User: Which surface of the target does this nanobody cover? The target is a macro domain-containing protein from Paenibacillus, or possibly one domain of it.

Target sequence: MTVRIIKKDILRASENIIAHQVNCQAVMSSGVAKQIKQLYPKVYTEYLQFCLQNKESLLGKIQLVEIGRGTNKYVANLFGQQDFGGDGKKYTNDDALRNALNELCKFAQTNHYSIALPYRIGCDRGGGDWNVVSKMINDIFKDEEVTLYKFTP

Starting nanobody (VHH): QWQLVESGGGLVQAGGSLRLSCTASGFPVSNAIMGWYRQTAGNEREWVALIDTDGITYYADSVKGRFTISRDNAKNTVYLQMNSLKPEDTAVYYCTAIYSQRGSVFKPYWGQGTPVTVSS

Backbone model:
Amino acid sequence: MTVRIIKKDILRASENIIAHQVNCQAVMSSGVAKQIKQLYPKVYTEYLQFCLQNKESLLGKIQLVEIGRGTNKYVANLFGQQDFGGDGKKYTNDDALRNALNELCKFAQTNHYSIALPYRIGCDRGGGDWNVVSKMINDIFKDEEVTLYKFTP
Amino acid sequence: QWQLVESGGGLVQAGGSLRLSCTASGFPVSNAIMGWYRQTAGNEREWVALIDTDGITYYADSVKGRFTISRDNAKNTVYLQMNSLKPEDTAVYYCTAIYSQRGSVFKPYWGQGTPVTVSS
């Protein structure tokens, strides 16, 4: 197992891919998604356009957005939830998040890219169970190096 | 019912200006992500500009510095001011609205389009 945890802002990650969970409603209003929208407006505009262009559900899909021409640096939008809210309900779809993480792993393996994930991805505002999600991460990335970024605001 | 009506398109010489209007009915524009797309024959719609619910504006690289999106909440209208127009800006321009609500399927709304022709 090659999953590491560090206490650092994921937006300062040195990995090729910064991944985060997104909804299928074209909203980046809280958490890591809001910070990514503020730092990388291109990621938000491409995410919104991706939502507009697709007539079928995006659940379980990923979108890679290069954030610097020729830098091999990407933000990965992981469509792990259909909806969003701040009411404490569970919005994370475990099967969708699992499918998205599998697709991310395939992309990273093919390109030999390193991956940064937020610690507790899908578990705070998304309402997922970290025991379930962390096991999912360990299973999918068992032969890969993944760094979990634990951010304390 | 929700409607978007574009106006202000037409024929203009290169270097000229046009202002497009998009008036919404059935919902307040301040509660939606409002945008402009454009389309030439045989091609997919190309994003031009958008203004989010917080009033933050975003532009495609091809129009930055020449186009300005704005919103007038009192008139329930979104504008696209197009300056320094080029023949490459020739297209049908569409207004779009994204009014996301919890528990609903994502459904963008589109106007019928307003044609813009920029002659050399």

Reply: It covers a helical surface and the loops beside it. The helical part runs from target K37 to L52 and includes the hydrophobic side chains of P41, Y44 and L48. The loops supply Q25 and A26, along with the acidic D83 and D87. Numbering is sequential along each chain and follows no antibody scheme. All the structures and binding effects here are computed, not measured.

User: The first round changes Y to L at position 58, in the binder's CDR2. The tyrosine lies against target P41, Y44 and T45. Is this variant an improvement over the starting design?

Reply: No, it's predicted to be a large step backward. The leucine variant has no reliable modelled pose, so there are no new contacts to inspect. A plausible reading is that the broad, flat tyrosine ring spans this stretch of helix in a way that a shorter, branched side chain cannot. Y58 stays.

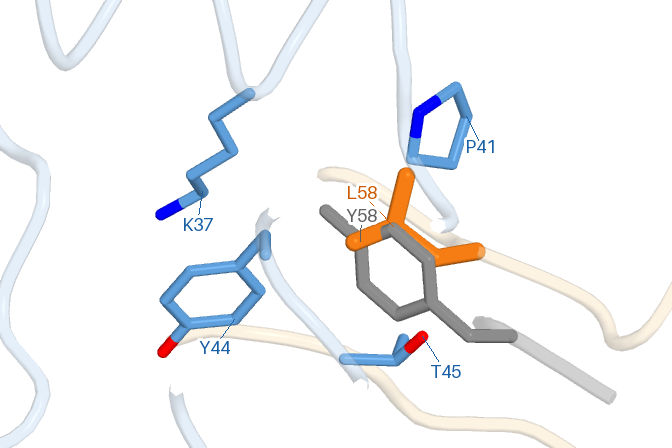
Y to L at binder position 58, with the old side chain in gray, the new one in orange, and target K37, P41, Y44 and T45 in blue. Dashes in these pictures mark polar contacts in a single prediction; the text goes by what most predictions agree on, which may be fewer bonds.

User: In CDR3, S100 hydrogen bonds to the backbone of target Q25. With S to A at position 100, would the nanobody bind less well?

Reply: No, it's expected to bind about as well. Alanine lacks the hydroxyl for that bond and only grazes target V27. The bond may be worth little overall, since a hydroxyl gives up its bonds to water in order to form it. With no clear gain, the serine is kept.

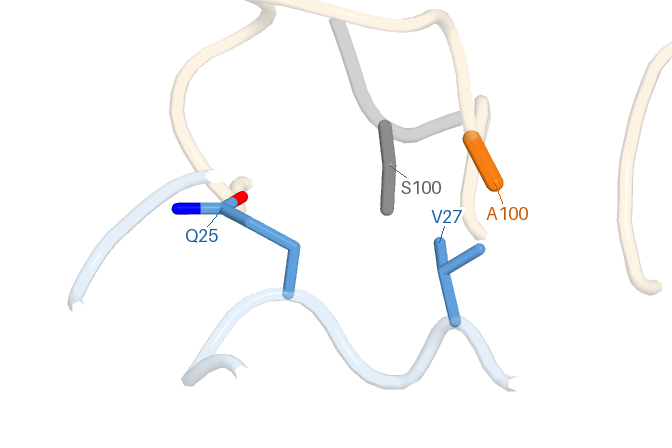
S to A at binder position 100, with target Q25 and V27.

User: I33, in CDR1, rests on target L48. I to D at position 33: good idea or bad idea for binding?

Reply: Bad idea; predicted binding drops sharply, and the variant cannot be placed on the target with confidence. Aspartate would put a charge beside a leucine, which offers nothing to replace the water that a carboxylate sheds on burial. That is the likely cost, and the mutation is dropped.

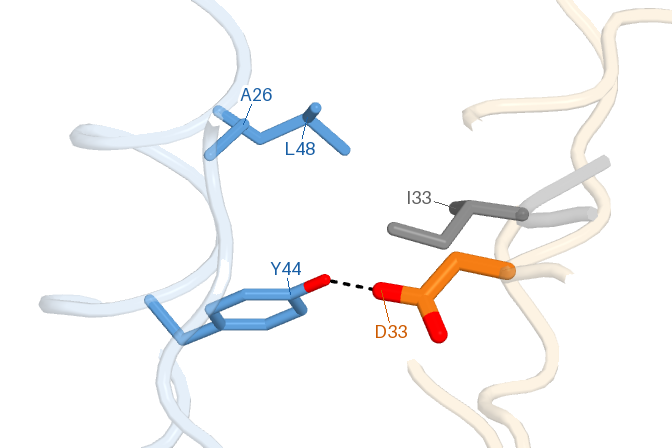
I to D at binder position 33, with target A26, Y44 and L48.

User: F106, in CDR3, nestles among target Q25, A26, C51 and L52. Is it true that F to W at position 106 would leave binding unaffected?

Reply: No, binding is predicted to drop. Tryptophan still lies against Q25 and A26 and adds a hydrogen bond to the Q25 backbone, but it no longer meets C51 or L52. Binder S100 also loses its bond to Q25. Phenylalanine seems to be the size that bridges the loop and the helix, whereas the larger ring sits toward the loop. F106 stays.

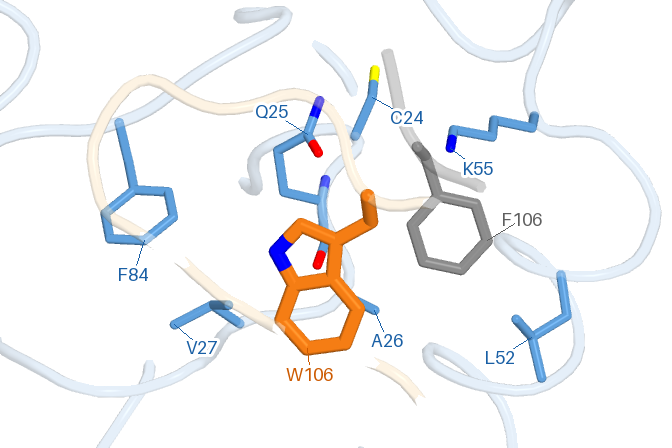
F to W at binder position 106, with target residues including Q25, A26 and L52.

User: D52, in CDR2, forms a salt bridge with target K37. Is D to W at position 52 an improvement over the best design so far?

Reply: No, the prediction is a big step backward, with no dependable bound pose. The mutation removes the charge that pairs with K37 and adds a very bulky ring. Either could hurt, and this round alone cannot separate them. The starting design still leads.

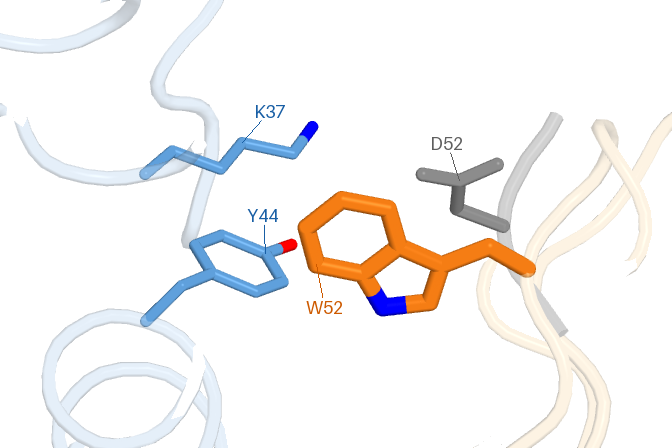
D to W at binder position 52, with target K37 and Y44.

User: V105, in CDR3, only brushes target Q25. Would V to P at position 105 make the nanobody bind less well?

Reply: No, it's predicted to bind better. Proline makes the same faint contact with Q25, so the contacts don't explain the gain. Because its ring restricts the backbone, it may help hold CDR3 in its binding shape, right next to F106. The P105 variant becomes the best design so far.

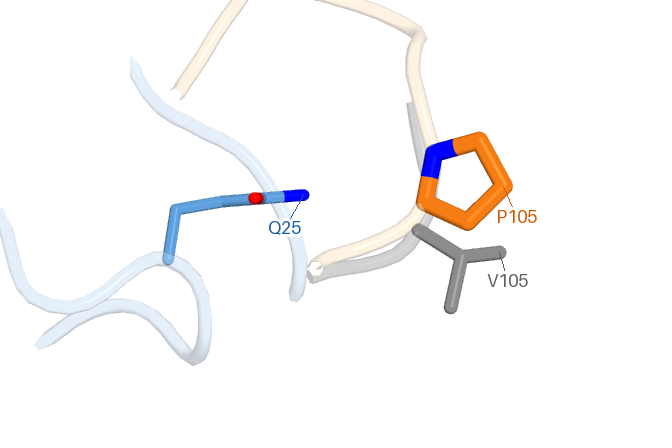
V to P at binder position 105, with target Q25.

User: In that design, binder Y58 still covers target P41, Y44 and T45. Y to H at position 58: good idea or bad idea?

Reply: Bad idea; computed binding falls a long way. Histidine reaches P41 and T45 but misses Y44, and over in CDR3, R102 comes away from target G85. Leucine and histidine are both smaller than tyrosine and both fare badly, which suggests that this spot needs tyrosine's reach and that a ring alone is not enough. Y58 is kept.

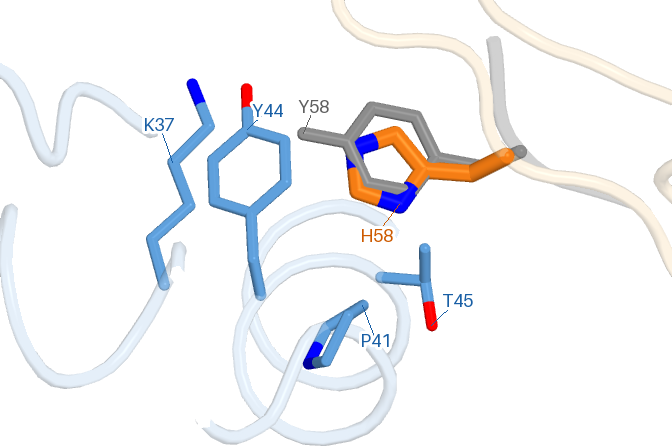
Y to H at binder position 58, with target K37, P41, Y44 and T45.

User: Is it true that D to S at position 52, replacing the binder's salt bridge partner for target K37, would leave binding unaffected?

Reply: No, modelled binding drops, though less steeply than with tryptophan. Serine makes only glancing contact with K37. Since it adds no bulk, the missing charge pair is the likeliest cause. The aspartate stays.

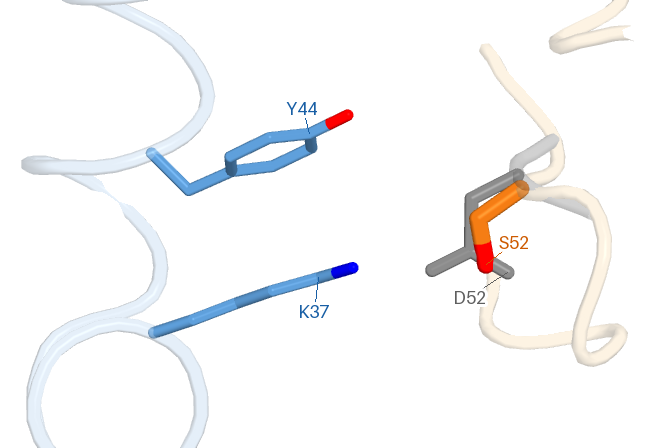
D to S at binder position 52, with target K37 and Y44.

User: L50, in CDR2, sits against target L48. Is L to G at position 50 an improvement over the best design so far?

Reply: No, it's a major step backward in the predictions, and no trustworthy pose emerges. Glycine has no side chain, so it probably leaves a gap over L48, and it may loosen the binder's backbone as well. L50 remains.

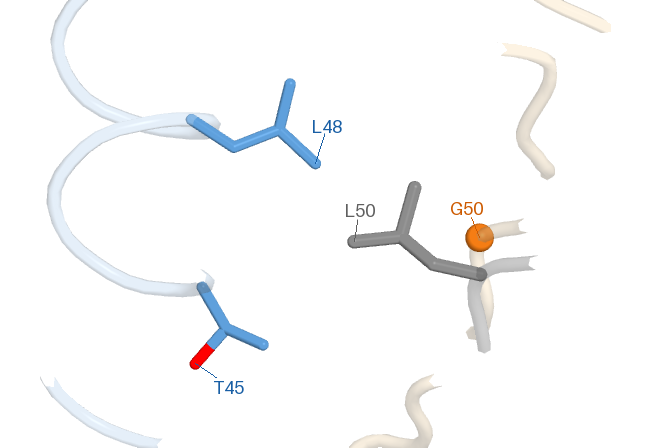
L to G at binder position 50, with target T45 and L48.

User: This round changes D to T at position 52, again where the binder pairs with target K37. Would that variant bind less well?

Reply: Yes, it's expected to bind less well. Threonine just skims target Y44 and makes no salt bridge. Like serine, it is small, polar and neutral, and their similar results suggest that a hydroxyl cannot stand in for the negative charge. D52 is retained.

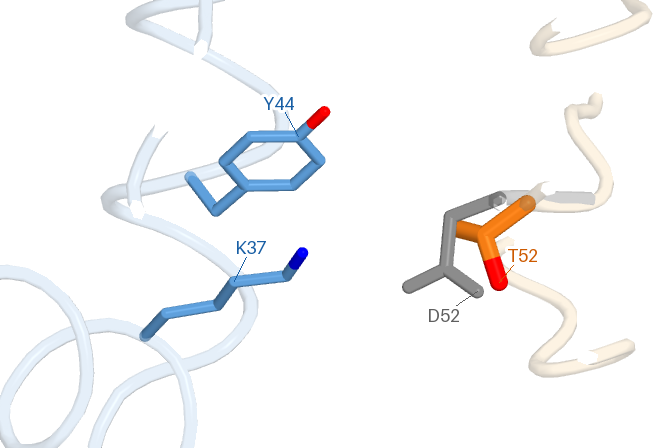
D to T at binder position 52, with target K37 and Y44.

User: P28, in CDR1, has no lasting contact with the target. P to T at position 28: good idea or bad idea?

Reply: Neither, really. Predicted binding holds steady. Threonine doesn't engage the target either, which probably explains why the swap matters so little. It is not carried forward.

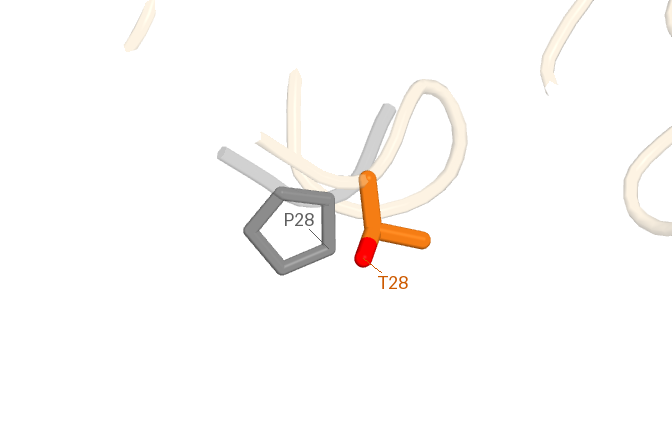
P to T at binder position 28, with no target residue near enough to be drawn.

User: Binder I33 leans on target L48. Is it true that I to V at position 33 would leave binding unaffected?

Reply: No, binding is predicted to rise. Valine, one carbon smaller, touches target Y44 and L48 only lightly, while binder I98 shifts from L48 to target A26. These contacts don't clearly explain the gain. Given the aspartate result, the position may prefer a nonpolar side chain, with a smaller one letting its neighbors settle more comfortably. V33 joins P105 in the best design so far.

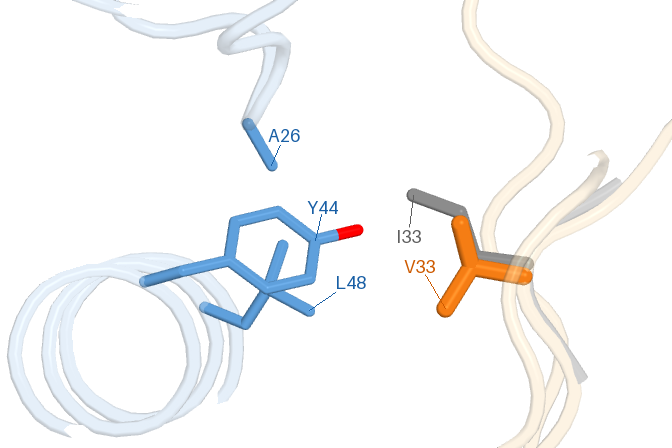
I to V at binder position 33, with target A26, Y44 and L48.

User: P108, in CDR3, rests against target L52. Is P to V at position 108 an improvement over that design?

Reply: Yes, a predicted improvement. Valine keeps the contact with L52, and the differences appear elsewhere in CDR3. The backbone of Q101 gains a hydrogen bond to target Q25, R102 gains one to target Y91, and F106 now meets target C24, although I98 leaves target A26. Removing proline's constraint here may let the loop fit more closely. V108 is carried forward with V33 and P105.

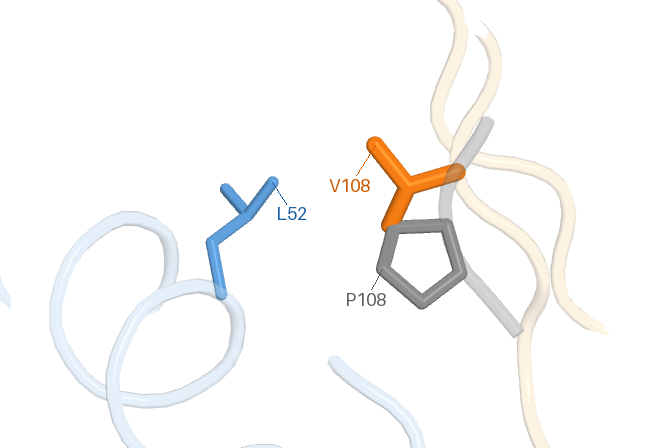
P to V at binder position 108, with target L52.

User: Binder D52 still holds its salt bridge to target K37. Would D to Y at position 52 make the nanobody bind less well?

Reply: Yes, far less well, by the prediction. Tyrosine lies along target K37 and Y44 and hydrogen bonds to T45, while binder Y37 picks up target Q49 and binder Y58 picks up target K42. But the salt bridge is gone, binder L50 leaves target L48, Y58 leaves target Y44, and binder Q101 loses its bond to target Q25. Both aromatic replacements fare worse than the small neutral ones, so bulk probably disturbs the neighbors on top of the cost of the lost charge. D52 stays.

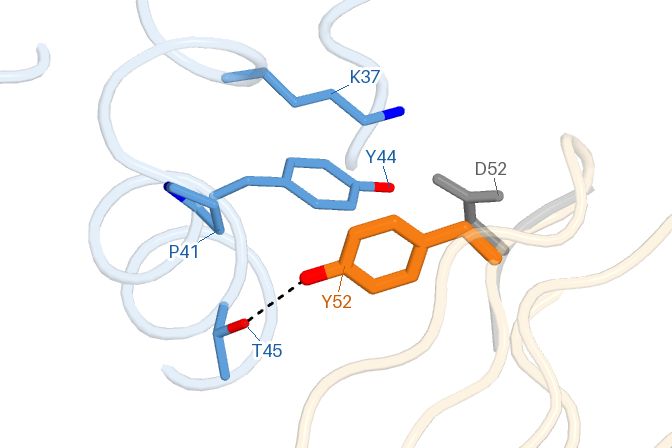
D to Y at binder position 52, with target K37, P41, Y44 and T45.

User: In the best design so far, binder L50 presses on target L48. L to V at position 50: good idea or bad idea?

Reply: Neither; computed binding is about level. Valine still reaches L48. Binder Y37 gains a hydrogen bond to target Q49, while R102 loses one to the backbone of target F84 and F106 slips off target A26. Set beside glycine, this suggests that the position needs a hydrophobic side chain but allows some latitude in size. The leucine is kept.

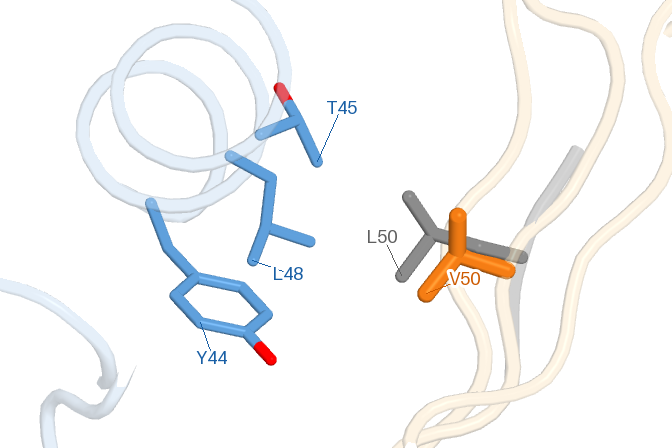
L to V at binder position 50, with target Y44, T45 and L48.

User: Which design ranks best overall?

Reply: The one combining I to V at position 33, V to P at position 105 and P to V at position 108. It is predicted to bind far better than the starting design, and its interface is modelled with confidence.

Final sequence: QWQLVESGGGLVQAGGSLRLSCTASGFPVSNAVMGWYRQTAGNEREWVALIDTDGITYYADSVKGRFTISRDNAKNTVYLQMNSLKPEDTAVYYCTAIYSQRGSPFKVYWGQGTPVTVSS

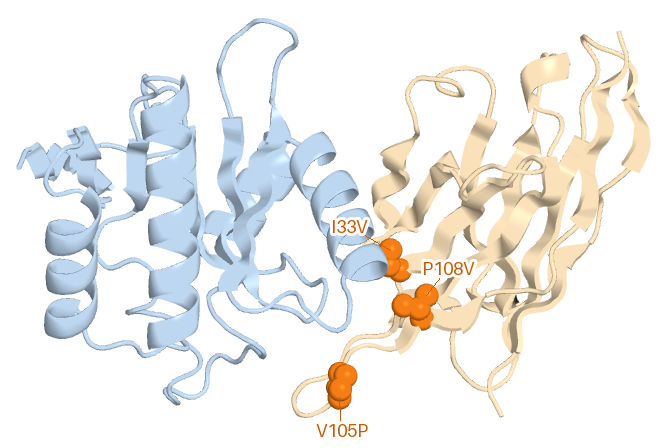
The whole final complex, with the target in pale blue, the binder in pale orange, and the side chains that differ from the start as orange spheres.

User: So what does this target want from a binder?

Reply: On the helical surface, the predictions favor hydrophobic coverage with a charge pair alongside. That means tyrosine at binder position 58 across target P41, Y44 and T45, aspartate at 52 facing target K37, leucine or valine at 50 against target L48, and a small nonpolar valine at 33. Binder W47 lies on target T45 and Q49, and binder I98 on target L52, though neither is varied here.

In CDR3, they favor phenylalanine at 106, bridging the target's Q25 loop and the helix, with proline at 105 and valine at 108. Proline is preferred at one position and not at the other, so its effect seems to depend on local loop shape. Binder residues 100 to 104 make polar contacts with the target loops, including a salt bridge from R102 to target D87. Of those residues only S100 is varied, and its hydroxyl appears dispensable.

The predictions argue against smaller side chains at binder position 58, a negative charge at 33, glycine at 50, a larger ring at 106, and neutral replacements at 52, above all bulky aromatic ones.